# Mutating a minibinder against NanR

The target is the HTH-type transcriptional repressor NanR from Rhodobacterales.

Target sequence: MSDQDHLPDQPAGGAEQDDKLETVLANLRRLLSESPKIPPERRLSEQLDVSRHTLRKALKTLRDNGELEPAKSGRRAAPDKSTPSARLVQSTNPLEVMEMRLMIEPSLARLAALRASPDEIARIVQTSTSPGGMSPSQADQEFHRAVAAGSRNSLASELHILLHRVQNDARLRFTDSDSDSNTTVERVRARDLEHQEIAAAIAERDPDSAEQAMYEHLERTQRKLTGRLGSRSTDAA

Starting minibinder: MKLSRRERRRRRREELHDMFLVLILVVLFMRRYAEKIRNTDSPEDRRYFMRRFRQFADLFDELFEDYIEEAKQ

In silico complex, binder last:
């Protein structure tokens, strides 16, 4: 136990350390319930906004309890039958994925306003309201897929589909653990209103408004994600 | 259940295409971090962005080796 990080001196109150550790354990257990693989330690420390020391204690607790397999070394020594997209998931974090979506998807909305057929516009409008019984994630994916199809840029559409697949992988999702059914309905309704603004701009053949509406929609999503991950004031870059 | 010759060729083309799409995204991530490196005045942020850039470059090298080996098949 002689290896100390350069982090601040040990705190005096053990109760505060126990609460932080229990919070980290709860988050790690949630991630494990969604996927048998977890992100690398460095990524987890950033995602959970905890010191490496606290994270290591949580990981050791999970391993000692049999909830997590022993750590493996060497990223090429034992490929886990992962596809190329799984390799990308292992190497990215949710904020990086959102930045890429912000670079690509507003332009797809612009192109859809210029290029989509009447049938494609009808599909975009149809998917802008989440149907009952469909998961919020699936409804979101259907809308963004419809917009990408309307853009008539096949490479960009395929890249977009890949980005959404990466984002929806359990390793990159960070779901709100305090959600209830009423809060979820309100969030879906608010998102549907944002999607409907994009769809309306596309239906009106207004490419500038479509691009801006998509950008603002994704920027709100990014801010919500940043708040959940313990945001920092580095957005100036 | 054994795949037909036609099904095996289709699967191989799809795998190469998927590898190609992932390589494109890795390059786009590298480009994004190159822009961040150029635009930041913070030495701390620059060191972080450089590290991320290098990590994506290493990933590109690994995936590109896999792509070339598969393409030789």
């Amino acid at each position: 136990m002689s290896d100390q990080d350069h982090l601040p001196d040990q705190p005096a109150g053990g109760a505060e350390q126990d609460d932080k550790l229990e919070t980290v354990l709860a988050n790690l257990r949630r991630l494990l319930s969604e996927s048998p693989k977890i992100p690398p330690e460095r990524r987890l420390s950033e995602q959970l906004d905890v010191s490496r020391h606290t994270l290591r204690k949580a990981l050791k607790t999970l391993r000692d309890n049999g909830e997590l397999e022993p750590a493996k070394s060497g990223r090429r020594a034992a490929p886990d039958k992962s596809t190329p997209s799984a390799r990308l998931v292992q190497s990215t974090n949710p904020l990086e994925v959102m930045e890429m979506r912000l670079m690509i998807e507003p332009s797809l909305a612009r192109l859809a306003a210029l290029r989509a057929s009447p049938d494609e516009i009808a599909r975009i409008v149809q998917t802008s309201t989440s149907p009952g019984g469909m998961s919020p994630s699936q409804a979101d994916q259907e809308f963004h897929r419809a917009v990408a199809a309307g853009s008539r840029n096949s490479l960009a559409s395929e890249l977009h589909i890949l980005l959404h697949r990466v984002q929806n992988d359990a390793r990159l999702r960070f779901t709100d653990s305090d959600s209830d059914s009423n809060t979820t309905v309100e969030r879906v309704r608010a998102r549907d209103l944002e999607h409907q603004e994009i769809a309306a701009a596309i239906a009106e053949r207004d490419p500038d408004s479509a691009e801006q509406a998509m950008y603002e929609h994704l920027e709100r999503t990014q801010r919500k994600l940043t708040g959940r991950l313990g945001s920092r004031s580095t957005d100036a870059a | 259940m054994k795949l037909s010759r036609r099904e095996r060729r289709r699967r191989r083309r799809e795998e190469l295409h998927d590898m190609f799409l992932v390589l494109i995204l890795v390059v786009l991530f590298m480009r994004r971090y190159a822009e961040k490196i150029r635009n930041t005045d913070s030495p701390e942020d620059r060191r972080y962005f450089m590290r991320r850039f290098r990590q994506f470059a290493d990933l590109f090298d690994e995936l590109f080796e896999d792509y070339i080996e598969e393409a030789k098949q």

All structures and mutation effects described here are computed predictions, not measurements.

## Helix 2 and the target's S91 and E96

Is the R52I/L63I/D66L candidate predicted to bind more strongly than the starting design?

Result: No, far more weakly. Binder R52 originally hydrogen-bonds to the target's S91 backbone and forms a salt bridge with its E96. Binder L63 rests against target R87, which pairs with binder D66. The candidate cannot be placed reliably, plausibly because hydrophobic replacements cannot make those polar links. The start remains the working design.

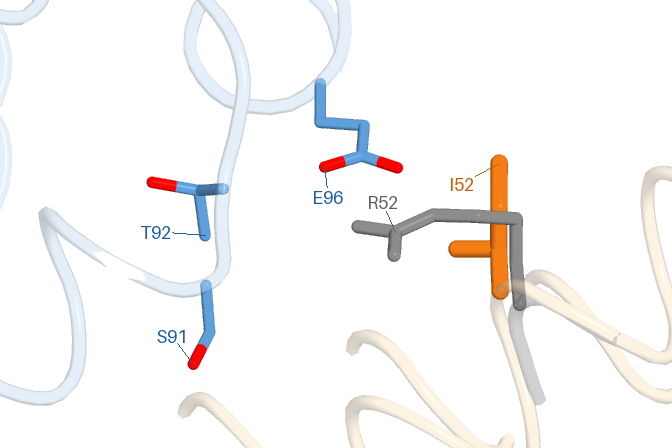
R52I overlaid on the earlier pose, with the old side chain gray, the new one orange and target S91, T92 and E96 blue. Only one of the repeated predictions is pictured each time, with dashes for its possible hydrogen bonds; the description keeps to bonds found in a majority of the models.

True or false: D18S/R52M/E65R should bind about as well as the working design?

Result: False; predicted binding is far worse. Binder M52 only grazes target S91 and E96, and the binder shifts. Its positions 18 and 65 make no lasting contact before or after, so suspicion again falls on losing the arginine.

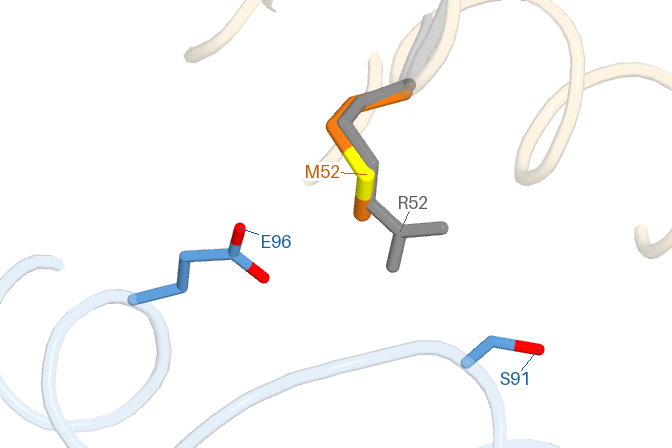
R52M beside target S91 and E96, with the old binder overlaid on the new pose.

## Along the face of helix 1

Should L21M/L28V/R31Y count as a downgrade?

Result: Yes, a large predicted downgrade. Binder M21 adds target L155 to its neighbours E158 and L159, V28 still meets target M100, and Y31 loses a faint touch on target M103. As the binder moves, its L25 leaves target L159. The reshaped hydrophobic face may fit less snugly, but no clear culprit emerges.

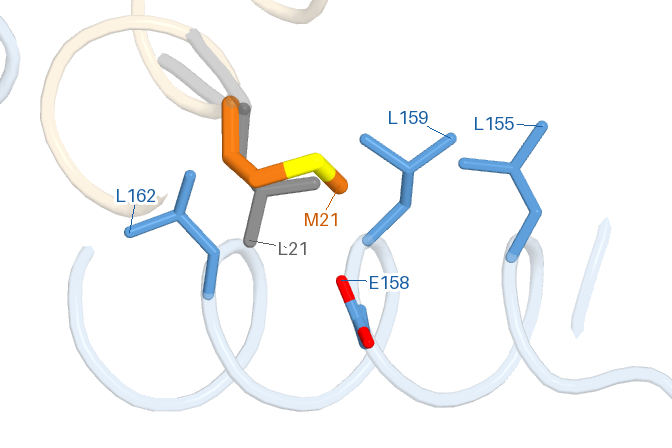
L21M among target L155, E158, L159 and L162, in the new pose.

After H17K/K36P/E65D, is the binder expected to attach better?

Result: No, less well. Binder K17 trades histidine's hydrogen bond with target E158 for a salt bridge, P36 loses the bridge to target E99, and position 65 stays unengaged. Proline also tends to disrupt helices, making K36P a plausible cause.

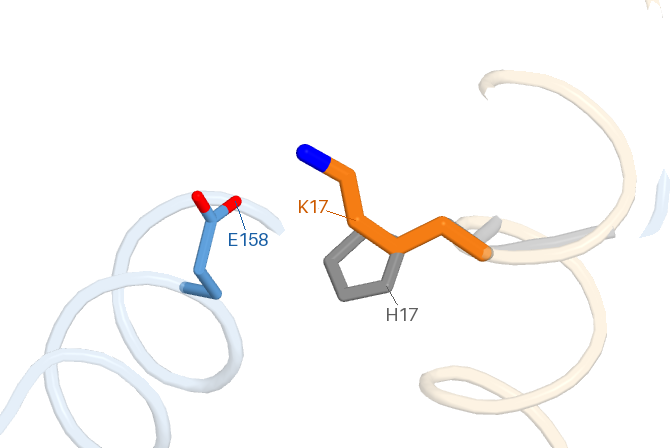
H17K beside target E158, in the new pose.

Is L25S/R32Y/Q55Y a stronger predicted binder than the working design?

Result: No, much weaker. In the working design, L25 nestles among target L88, L159, L162 and L163, R32 leans on target M103, and Q55 brushes target R42. The candidate has no dependable bound arrangement. A small, polar serine probably leaves that leucine patch poorly filled, though either tyrosine could contribute.

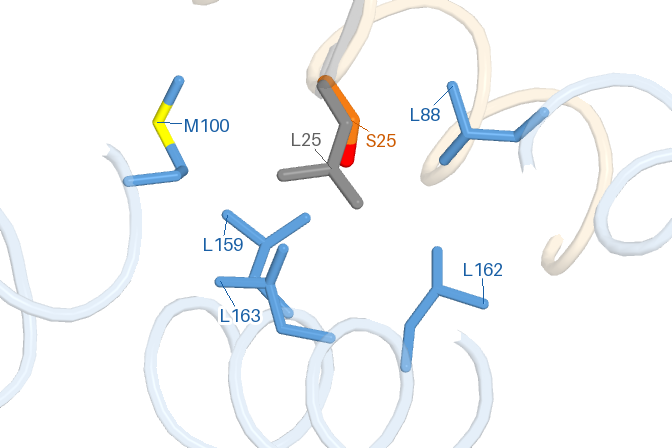
L25S overlaid on the earlier pose, among target L88, M100, L159, L162 and L163.

## Around the target's M100

True or false: V26L/F29E/D66E leaves predicted binding about equal?

Result: False; it is far worse. Binder F29 spans target L88, T92, E96 and M100, whereas E29 keeps only M100. Binder position 26 still skims target L88, and E66 preserves the bridge to target R87. The likely problem is a negative charge beside hydrophobic residues and the target's acidic E96.

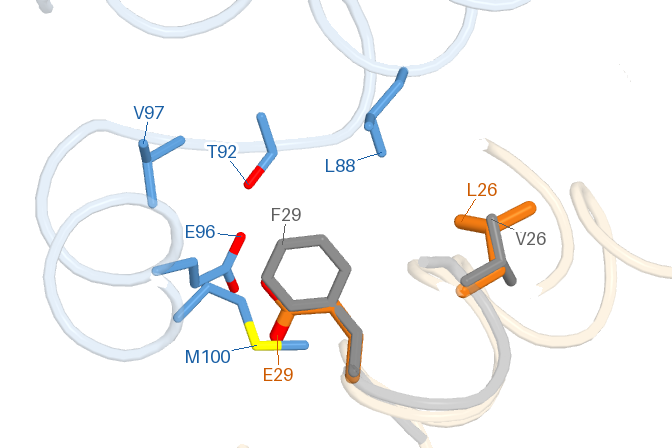
F29E and V26L with target L88, T92, E96, V97 and M100.

Is L28Y/F29M/E62Y a step down from the working design?

Result: Yes, a long step down in predicted binding. The mutations alter binder L28's contact with target M100, F29's broad footprint and E62's salt bridge to target R87. With no trustworthy placement of the candidate, new contacts cannot tell us which matters most.

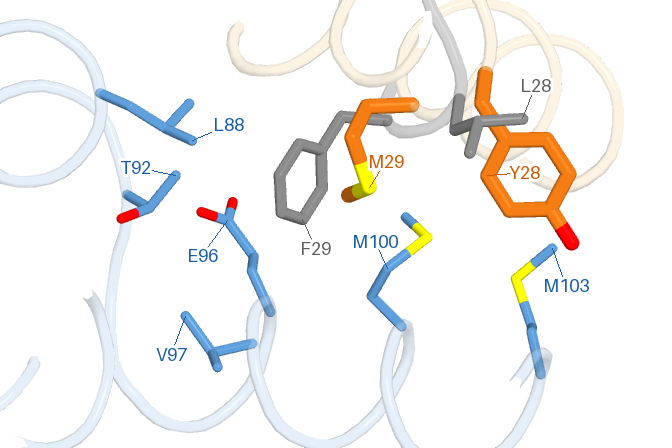
F29M and L28Y overlaid on the earlier pose, near target L88, E96, M100 and M103.

Does D18E/F29M/R32N make the modelled binder attach better?

Result: Yes, it attaches better, and this becomes the working design. Binder E18, one carbon longer than the unengaged aspartate, reaches target P84 and hydrogen-bonds to the backbone and side chain of target S85. Binder N32 keeps contact with target M103 and adds a hydrogen bond to target E99. Binder M29 retains target E96 and M100 but gives up L88 and T92. The new hydrogen bonds may drive the gain, although no mutation is tested alone.

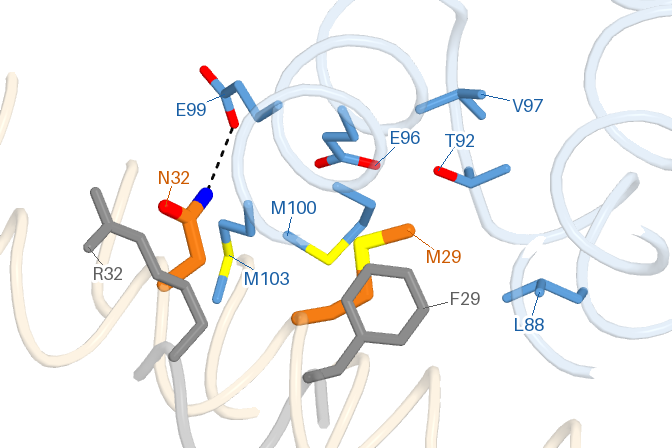
F29M and R32N with target L88, T92, E96, E99, M100 and M103.

## Around the target's P84 and S85

Is E18D/R54E/E62L expected to bind more strongly than this new working design?

Result: No, more weakly. Shortened to aspartate, binder residue 18 loses its hydrogen bonds to target S85 and scarcely reaches P84. Binder L62 touches target R87 but cannot keep the salt bridge, while position 54 remains unengaged. Either polar loss could explain the decline.

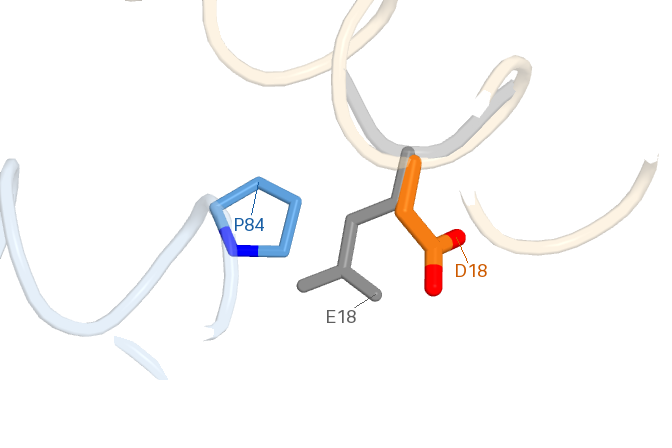
E18D beside target P84, in the new pose.

True or false: E18I/K36R/E69T matches the working design in predicted binding?

Result: False; it binds worse. Binder I18 loses the hold on target P84 and S85, while R36 maintains the bridge to target E99 and position 69 stays out of contact. Binder M29 also exchanges target E96 for L88. With the previous candidate, this suggests position 18 benefits from both reach and hydrogen bonding.

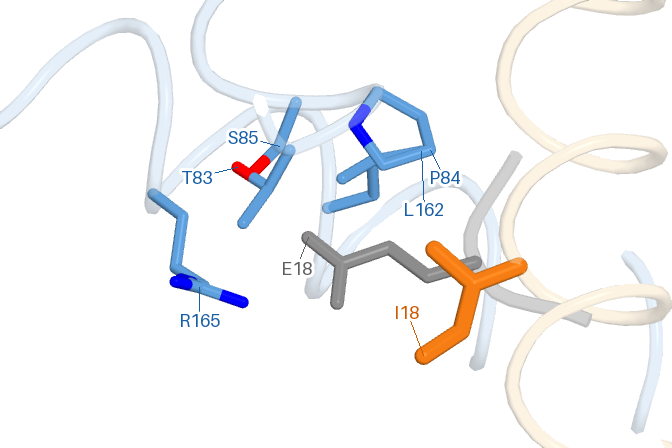
E18I with target T83, P84, S85, L162 and R165.

Should M19F/M50E/R54N be considered a downgrade?

Result: No, it is a predicted upgrade, and all three mutations join the working design. Binder F19 lies against target P84, as methionine did, and a shift brings binder L63 against that proline too. Binder positions 50 and 54 have no persistent target contact in either design. Aromatic rings often sit well on proline, which may explain the gain, but the other mutations could help indirectly.

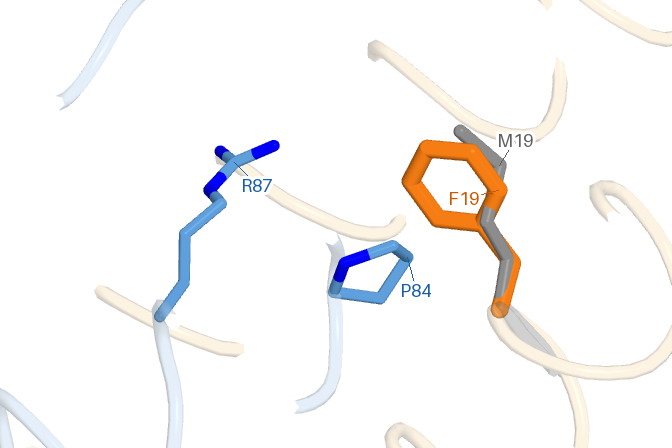
M19F near target P84 and R87, in the new pose.

## Position 29 and the binder's outer surface

After R12Q/M29H/E35R, is attachment predicted to improve?

Result: No, it worsens. Binder H29 meets target E96 and M100 just as methionine does, and binder positions 12 and 35 remain unengaged. The pose moves and binder E18 slips off target P84, but the contacts offer little further explanation.

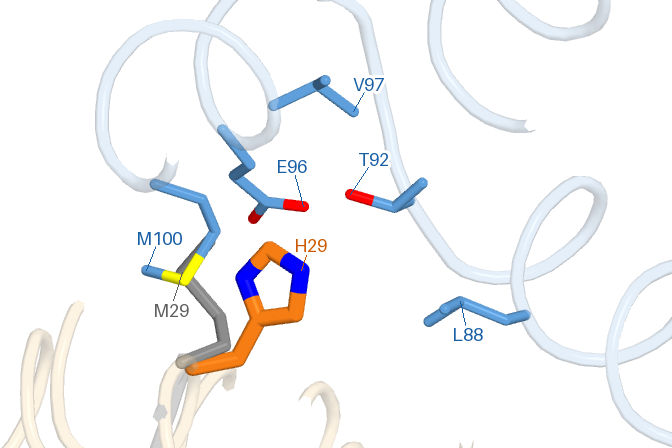
M29H with target L88, T92, E96, V97 and M100, in the new pose.

Is R11E/M29H/E70V computed to be a stronger binder than the working design?

Result: No, about equivalent, and it is not kept. Binder H29 again retains target E96 and M100, while binder positions 11 and 70 lack stable contacts before and after. Histidine thus seems tolerable here, hinting that the previous decline involves R12Q or E35R.

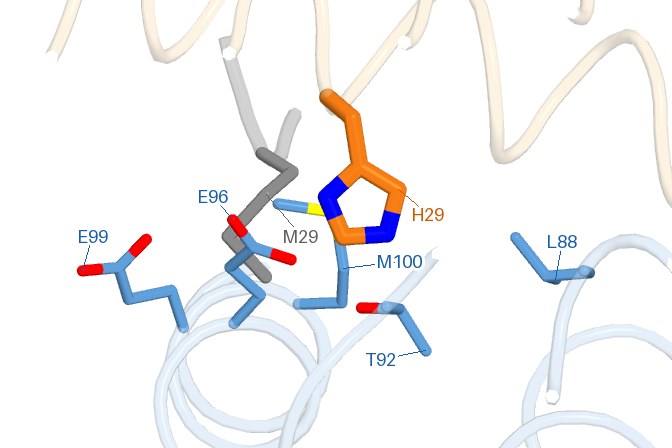
M29H with target L88, T92, E96, E99 and M100.

## The target's R87 and nearby leucines

True or false: M30I/L59F/E65K should bind about as well as the working design?

Result: False; predicted binding is worse. Binder L59 contacts target L88, and F59 extends to R87 and S91 as well. However, binder L63 loses target P84 and R87. Binder position 30 stays unengaged, and K65 drops a glancing contact with the target's R52. The bulky ring may win its contacts at a neighbour's expense.

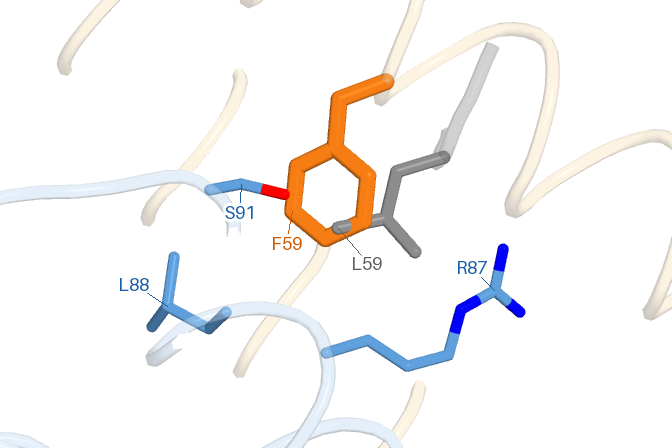
L59F against target R87, L88 and S91.

Would L21A/L59E/D66E be a downgrade?

Result: Yes, a large predicted one. Binder A21 keeps target E158 but loses L159. Binder E59 swaps contact with target L88 for a salt bridge to R87, while E66 keeps its own bridge and reaches target G74. The binder's H17, E18 and L63 also lose links to target E158, P84 and R87, respectively. Extra charge pairing apparently cannot offset these losses.

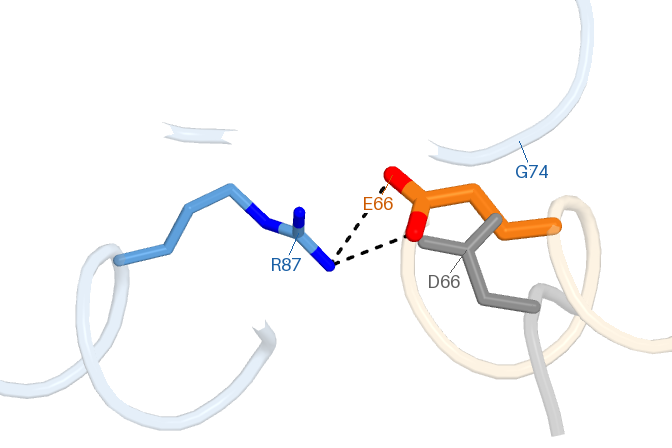
D66E with target G74 and R87, in the new pose.

With L25I/Y33W/F56Y, is the binder expected to attach better?

Result: No, about as before, so the working design stands. Binder I25 touches the same target leucines as L25. Binder W33 stays against target E96 but loses tyrosine's hydrogen bond, while Y56 keeps its contacts with target T92 and E96 and adds hydrogen bonds to both. The gains and losses may cancel.

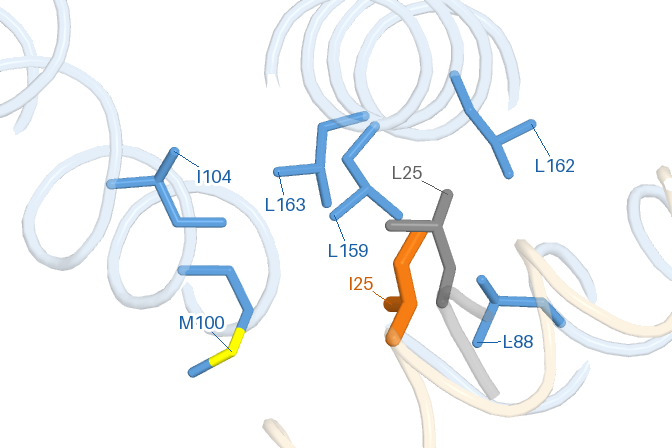
L25I among target L88, M100, I104, L159, L162 and L163.

## The whole interface

The best design carries D18E/M19F/F29M/R32N/M50E/R54N and is predicted to bind far better than the start, with a confidently modelled interface.

Final sequence: MKLSRRERRRRRREELHEFFLVLILVVLMMRNYAEKIRNTDSPEDRRYFERRFNQFADLFDELFEDYIEEAKQ

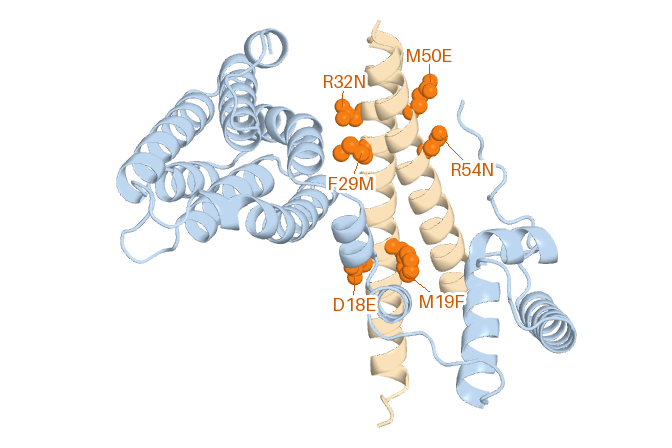
The final complex, with the target pale blue, the binder pale orange and side chains that differ from the start as orange spheres.

Because mutations come in groups, lessons about single positions are inferences. The predictions favor a hydrophobic centre, with binder L21, V22 and I24, plus leucine or isoleucine at 25, covering the target's leucine patch. Binder position 29 accommodates phenylalanine, methionine or histidine against target M100, while F19 and L63 cover target P84.

Around that centre, they favor polar side chains that reach specific partners: binder E18 for target S85, H17 for target E158, N32 and K36 for target E99, and E62 and D66 for target R87. Binder R52 links target S91 and E96, with aromatics at binder positions 33 and 56 also meeting that glutamate.

They disfavor candidates that replace binder R52 with a hydrophobic residue, shrink L21 or L25, put glutamate at 29 or proline at 36, exchange L59 for a bulkier or charged residue, or take away E18's reach or polarity.